Researcher: Let's open on the starting design, an 86-residue helical minibinder set against a STAS domain protein from Enterobacteriaceae. How does it sit?
Target sequence: MTPQLTWTREADTLVLAGELDQDVLAPLWDARVEAMNGVTRIDLSQISRVDTGGLALLAHLVNQAKKQGNAVSLSGVNDKVYALAQLYNLPEDVLPRM
Starting binder sequence: ESLEEIFEEAVKYVAKEYGVDEKTLRKIFKEMLEIVKEKIEGGEDRKEIARAMQDAFREYVKNGPSPEVVEVVLLLIVLFYILLLN

Co-folded model of the target and the binder:
Amino acid sequence: MTPQLTWTREADTLVLAGELDQDVLAPLWDARVEAMNGVTRIDLSQISRVDTGGLALLAHLVNQAKKQGNAVSLSGVNDKVYALAQLYNLPEDVLPRM
Amino acid sequence: ESLEEIFEEAVKYVAKEYGVDEKTLRKIFKEMLEIVKEKIEGGEDRKEIARAMQDAFREYVKNGPSPEVVEVVLLLIVLFYILLLN
């Protein structure tokens, strides 16, 4: 099956669904300024898989929100996202959890 | 478009966006690029190169860079994937 990633806006929350996979990141990367406009939360509860590229995209989205003047936090963080962040020894403020 | 050109574009973007010195980023990339070259001698399969970069990053992290450097390198990797695979 080909990996896919979709995103929807629900008020101030960006809801991600599918797989945060290196092969399918480009559409969200290209849309990142518009997608993150006014966003204060990224919901990962519908993400089934994450790889290194997907984790890095999340970090870029958090930084994009900071540049737009918003504090962003992650909700619905599953064990795989958490494990990758710990594997890479990332500071907590790179991927701020609720 | 060569791997060096793709990475130079990524380095400039990340340096500008995160306020990190380009010279430092290029030094880090050179180290990872040497690992990638050794693993993918002569190949041009973009997915194999992307996998090799992931492996090189994991080895880089083991060598004990600071968490701030790891964050910047991770950001470089995702931008490299986007440019390479699209």

Modeller: Three of the binder's helices meet the target. Helix 1 brings Tyr13 to the target's Trp29 and Arg32, Tyr18 to His60 and Asn63, and Glu17 into a salt bridge with Lys67. Helix 3 sets Gln54 against Thr52, and Phe57, Arg58 and Val61 against Tyr88. Helix 4 lays a mostly greasy face over Trp29, Ala56, Leu57 and Leu90. Structures and binding effects alike are computed, the effects by scoring modelled interfaces; nothing here is measured.

Researcher: Tell me whether Lys47Arg, on helix 3, affects how the binder binds the target. The lysine only grazes the target's Asp23.

Modeller: It doesn't appear to: predicted binding stays about level, and the incumbent is kept. Arg47 does form a salt bridge with Asp23, as opposite charges allow, but Arg58 loses its contact with Tyr88. That loss may offset the gain.

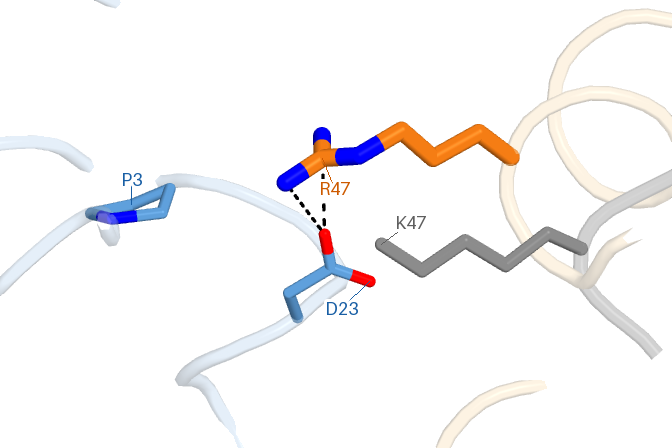
Lys47Arg in close-up: old binder side chain gray, new one orange, target residues Pro3 and Asp23 blue. The close-ups each come from a single predicted structure, whose polar contacts are dashed; some don't hold up in repeat predictions, and the text doesn't count them.

Researcher: Does Tyr13Leu + Phe57Val + Leu75Glu impair binding? Tyr13 packs on Trp29 and hydrogen-bonds to Arg32, Phe57 packs on Thr52 and Tyr88, and Leu75 lies on Ala59 and His60.

Modeller: Yes, binding is predicted to be impaired, so the incumbent stays. The model places the new complex without confidence, leaving no contacts to read. Two swaps trim aromatic side chains and the third puts a charge in a greasy spot; any of them could be to blame.

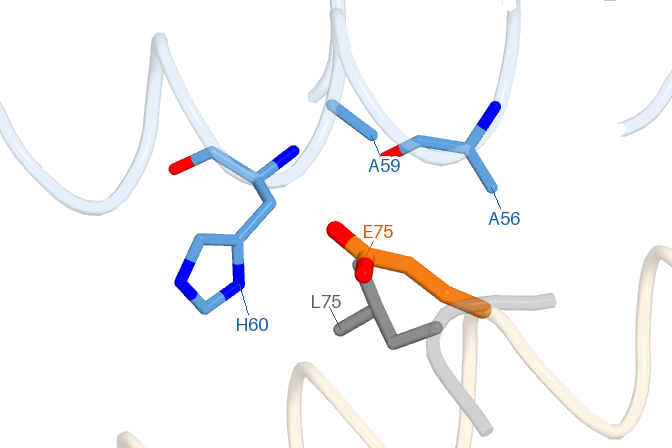
The Leu75Glu swap beside target residues Ala56, Ala59 and His60.

Researcher: Would Leu79Val disrupt binding? This helix 4 leucine packs on the target's Trp29.

Modeller: No, the prediction is that it enhances binding, and Val79 joins the incumbent. The valine still packs on Trp29, so perhaps a slimmer side chain simply fits better there. Nearby, the binder's Tyr18 gains contact with Lys67 but gives up its hydrogen bond to Asn63, while Glu71 picks one up.

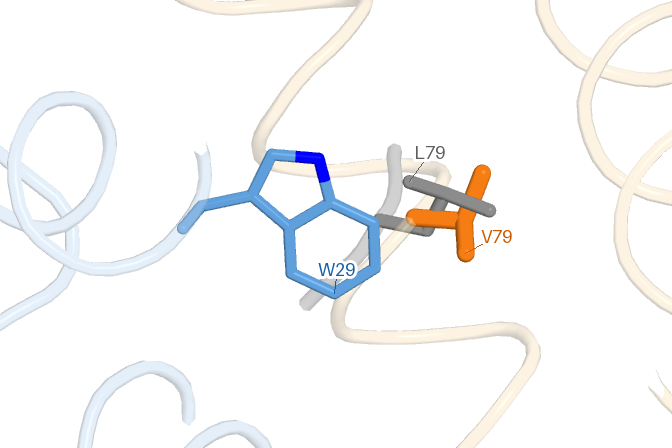
Leu79Val against the target's Trp29.

Researcher: Next, tell me whether Arg58Leu + Pro67Trp + Val70Ser + Ile82Phe affects binding.

Modeller: In the incumbent, Arg58 packs on Leu87 and Tyr88, Pro67 on Pro91, Val70 on Leu90, and Ile82 on Leu25, Ala26 and Trp29. The set does seem to matter: binding is predicted to weaken badly, and none of it is kept. No trustworthy pose comes back. Bulkier rings at 67 and 82 may crowd the surface, but the round can't separate the four.

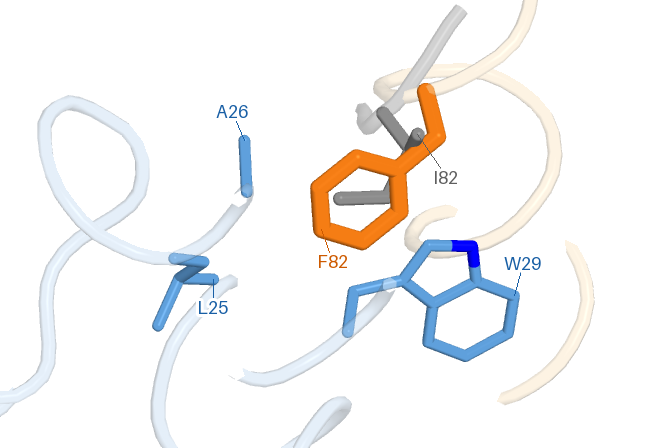
Ile82Phe among target residues Leu25, Ala26 and Trp29.

Researcher: Does Val61His + Val70Leu + Ile77Val impair binding? Val61 packs on Tyr88, Val70 on Leu90, and Ile77 just brushes Ala56.

Modeller: Yes, by prediction binding is impaired, and the incumbent holds. Yet the new residues keep their neighbours: His61 stays on Tyr88, Leu70 reaches both Leu90 and Pro91, and Val77 packs on Ala56. The losses come elsewhere, as Leu74 leaves Leu90 and Val78 leaves His60. A disturbed greasy face may be the cause.

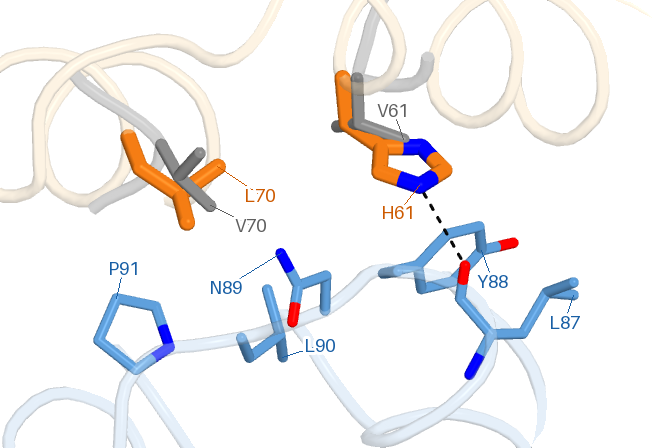
Val61His and Val70Leu near target residues Leu87, Tyr88, Asn89, Leu90 and Pro91.

Researcher: Would Tyr18Lys + Leu74Ala + Tyr81Gln + Ile82Glu disrupt it?

Modeller: The old residues are busy ones: Tyr18 hydrogen-bonds to His60 and packs on it and Lys67, Leu74 covers Ala56 and Leu90, Tyr81 packs on Gly53, and Ile82 sits on Leu25, Ala26 and Trp29. Yes, binding is predicted to be severely disrupted, so the incumbent is unchanged. The pose is unreliable. Together the swaps strip out greasy surface and add charge, which probably hurts, though no single one can be blamed.

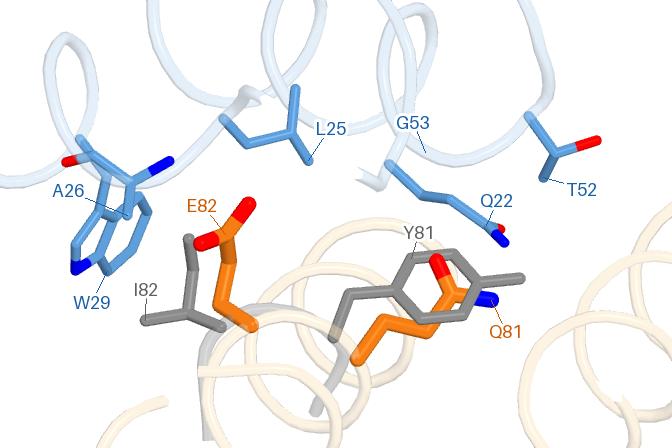
Ile82Glu and Tyr81Gln, laid onto the earlier design's pose, near target residues Gln22, Leu25, Ala26, Trp29, Thr52 and Gly53.

Researcher: Tell me whether Glu71Ile + Leu74Val + Asn86Leu affects binding. Glu71 hydrogen-bonds to Asn63 and packs on Val94, Leu74 packs on Ala56 and Leu90, and Asn86, in the tail, hardly meets Ala26.

Modeller: It seems to, and heavily: predicted binding drops a long way, and the incumbent remains. With no dependable pose, the contacts can't say why. One possibility is that valine is too small to fill the place of Leu74.

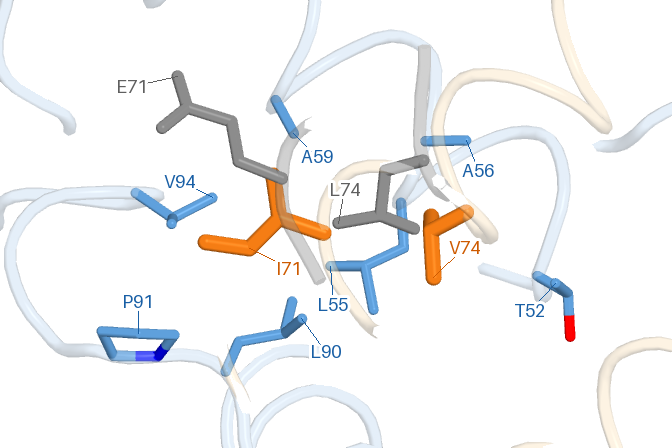
Leu74Val and Glu71Ile near target residues Thr52, Leu55, Ala56, Ala59, Leu90, Pro91 and Val94.

Researcher: Does Gln54Asn, alone, impair binding? Gln54 hydrogen-bonds to Thr52 and packs on it.

Modeller: Yes, the model expects weaker binding, and Gln54 stays in the incumbent. Asn54 makes only glancing contact with Gln22 and Thr52, probably because its side chain is shorter. Glu71 also loses its hydrogen bond to Asn63, and Val78 its packing on His60.

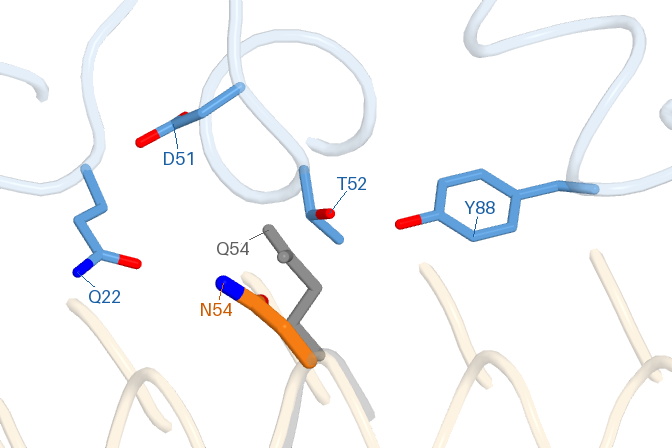
Gln54Asn beside target residues Gln22, Asp51, Thr52 and Tyr88.

Researcher: Would Leu25Ala + Phe57Met + Val78Leu disrupt binding? The binder's own Leu25, on helix 2, has no steady contact with the target. Phe57 packs on Tyr88, and Val78 on Trp29, Ala56, Leu57 and His60.

Modeller: No, binding is predicted to improve, and all three swaps enter the incumbent. Met57 keeps Tyr88. Leu78 holds everything the valine touched and adds the target's Leu25, so its larger greasy side chain may help, though the round doesn't isolate it.

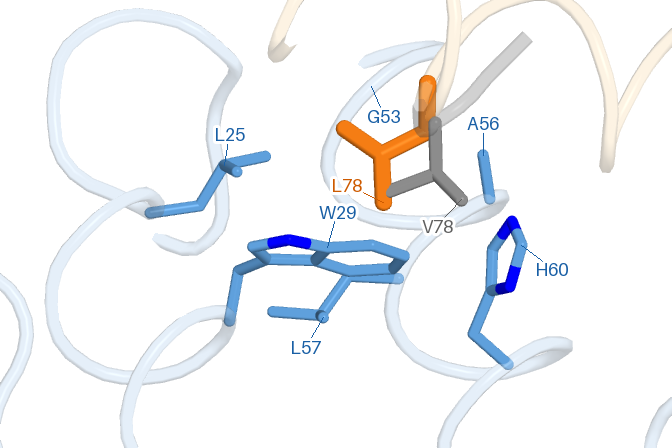
Val78Leu among target residues Leu25, Trp29, Gly53, Ala56, Leu57 and His60.

Researcher: Tell me whether Tyr13Asp + Val61Trp + Pro67His + Ile77Thr affects binding.

Modeller: Tyr13 still packs on Trp29 and hydrogen-bonds to Arg32, Val61 packs on Tyr88, Pro67 on Pro91, and Ile77 scarcely meets Thr52. The set seems to matter: predicted binding is far weaker, and the incumbent stands. The pose isn't reliable. Asp13 gives up an aromatic ring that faces Trp29, a likely cost, but it shares the blame with three others.

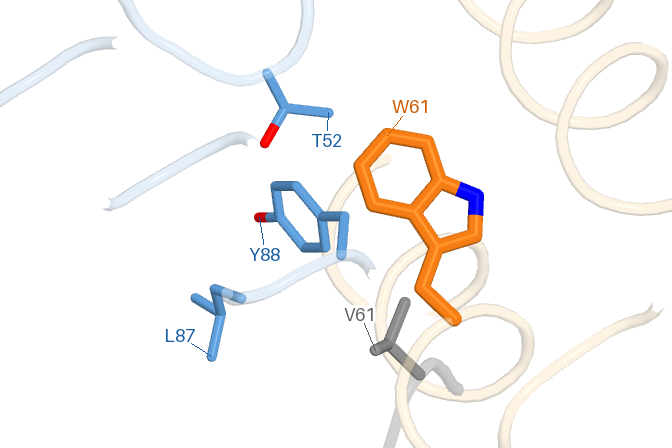
Val61Trp near target residues Thr52, Leu87 and Tyr88.

Researcher: Does Gln54Asn + Val70Phe + Leu74Tyr impair binding? Gln54 hydrogen-bonds to Gln22 and the backbone of Thr52, Val70 packs on Leu90, and Leu74 on Ala56 and Leu90.

Modeller: Yes, severely, according to the prediction, so the incumbent is untouched. Again the new complex has no pose worth reading. Two bulky rings on helix 4 may not fit where smaller side chains pack, but that is a guess about a joint result.

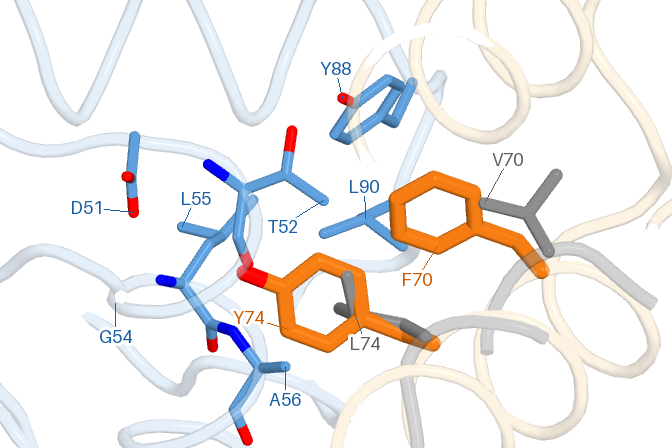
Leu74Tyr and Val70Phe, laid onto the earlier design's pose, near target residues Asp51, Thr52, Gly54, Leu55, Ala56, Tyr88 and Leu90.

Researcher: Would Glu71Thr disrupt binding? By now Glu71 only packs on Val94.

Modeller: No, it is predicted to enhance binding, and Thr71 is carried forward. The threonine keeps Val94, while Val70 loses Leu90. Removing a charge from beside a greasy valine is the plausible benefit.

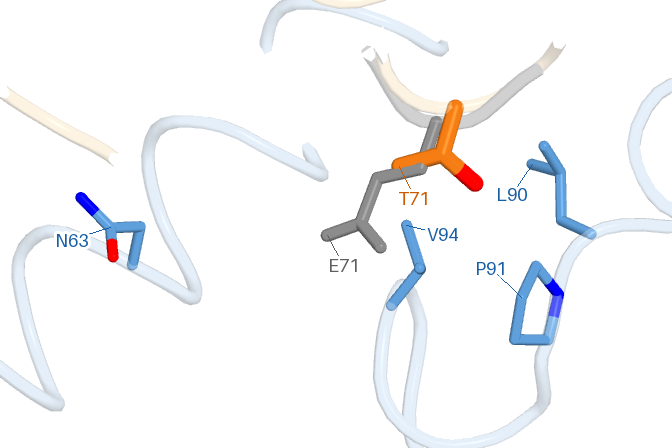
Glu71Thr near target residues Asn63, Leu90, Pro91 and Val94.

Researcher: Tell me whether Ala50Val + Val70Ile + Leu74Asp + Leu78Arg affects binding. Ala50 hydrogen-bonds to Gln22 through its backbone, Val70 packs on Tyr88, Leu74 on Ala56 and Leu90, and Leu78 on Leu25, Trp29, Ala56, Leu57 and His60.

Modeller: It seems to: binding is predicted to weaken greatly, and the incumbent is kept. No confident arrangement emerges. Asp74 and Arg78 would put charges into the greasy centre of the interface, a likely reason, though the four swaps come together.

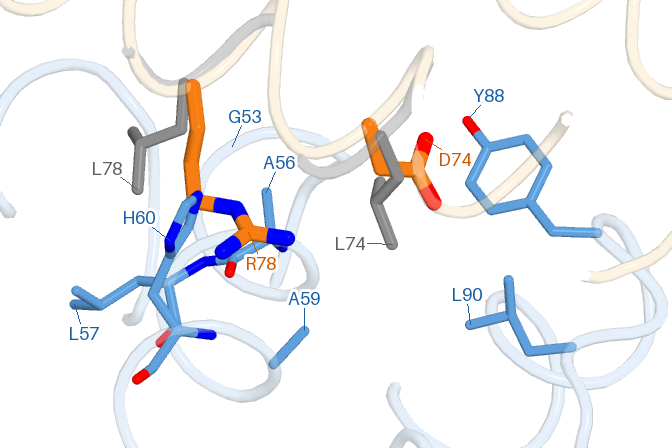
Leu78Arg and Leu74Asp, laid onto the earlier design's pose, near target residues Gly53, Ala56, Leu57, Ala59, His60, Tyr88 and Leu90.

Researcher: Does Gln54Asn impair binding in the present incumbent? Here Gln54 hydrogen-bonds to Gln22, Asp51 and the backbone of Thr52.

Modeller: Yes, binding is again predicted to be impaired, and Gln54 stays. Asn54 keeps only the hydrogen bond to Gln22, which fits a shorter reach. Tyr81 gains a hydrogen bond to Gln22, but Leu78 loses the target's Leu25.

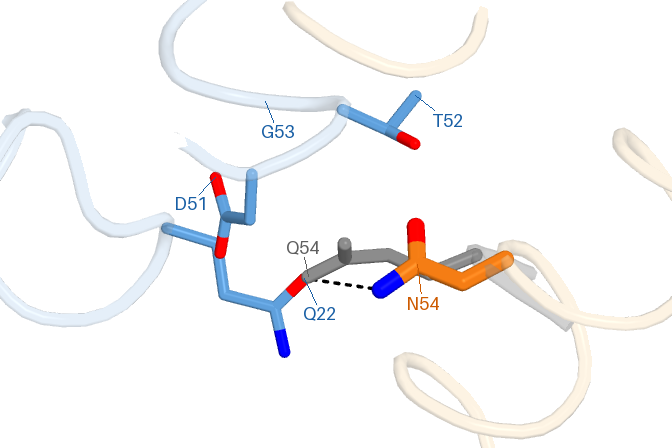
Gln54Asn in the later incumbent, near target residues Gln22, Asp51, Thr52 and Gly53.

Researcher: Would Lys47Arg + Gln54Asn + Ile77Met + Tyr81Leu disrupt binding? Lys47 and Ile77 have no steady contact, Gln54 is as before, and Tyr81 packs on Gln22 and hydrogen-bonds to its backbone and to Asp23.

Modeller: No, the prediction is improved binding, and all four swaps are adopted. Arg47 forms a salt bridge with Asp23, Met77 packs on Thr52, and Leu81 stays on Gln22. Asn54 now hydrogen-bonds to Gln22 and to Thr52, side chain and backbone. The new partners may make up for the shorter side chain, but the gain belongs to the set.

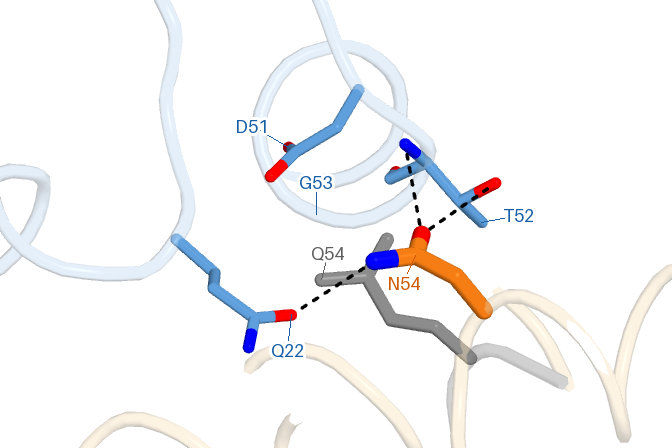
Gln54Asn within the four-swap set, near target residues Gln22, Asp51, Thr52 and Gly53.

Researcher: Tell me whether Arg58Ala affects binding. Arg58 packs on Leu87.

Modeller: It seems to: predicted binding weakens, and Arg58 is retained. Ala58 merely skims Tyr88, so the likely loss is the long side chain's cover over Leu87.

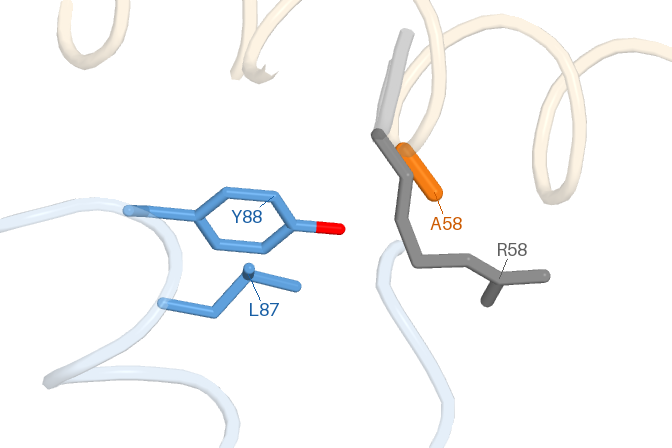
Arg58Ala beside target residues Leu87 and Tyr88.

Researcher: Which design comes out on top?

Modeller: The incumbent from the four-swap round, predicted to bind far better than the start, with a confidently modelled interface.
Final binder sequence: ESLEEIFEEAVKYVAKEYGVDEKTARKIFKEMLEIVKEKIEGGEDRREIARAMNDAMREYVKNGPSPEVVTVVLLLMLVFLILLLN

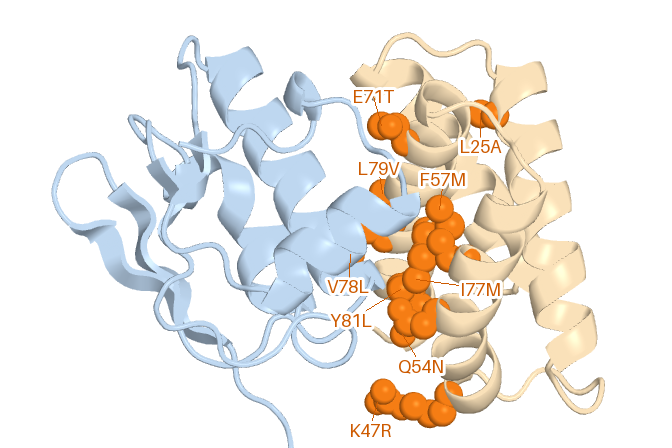
The whole final complex, target pale blue and binder pale orange, with side chains that differ from the start as orange spheres.

Researcher: So what does this target want from a binder?

Modeller: The predictions favor a greasy helix 4. Leu74 and Leu78 cover Ala56, with Leu90 beside the first and Trp29, Leu57 and His60 around the second; Ile82 and a slim Val79 finish the cover on Trp29. Every set that changes Leu74 fares far worse, whether the newcomer is smaller, bulkier or charged, though never in isolation. Position 71, by Val94, does better with threonine than glutamate.

On helix 1, the predictions favor keeping Tyr13 at Trp29 and Arg32, and Tyr18 at His60; the sets that replace them all lose, again with company. Glu17 keeps its salt bridge with Lys67 and is never tested.

On helix 3, the aim is polar contact with Gln22 and Thr52. Asparagine at 54 loses alone both times and succeeds only alongside Arg47, Met77 and Leu81, so its value depends on its neighbours. Arg47 suits Asp23, yet alone it changes little. Arg58 earns its place over Leu87, and Val61 is best left on Tyr88, as both sets that alter it lose.

What to avoid, then, is charge in the greasy centre, and probably large rings at 67, 70, 74 and 82, with the caution that those warnings rest on combined swaps.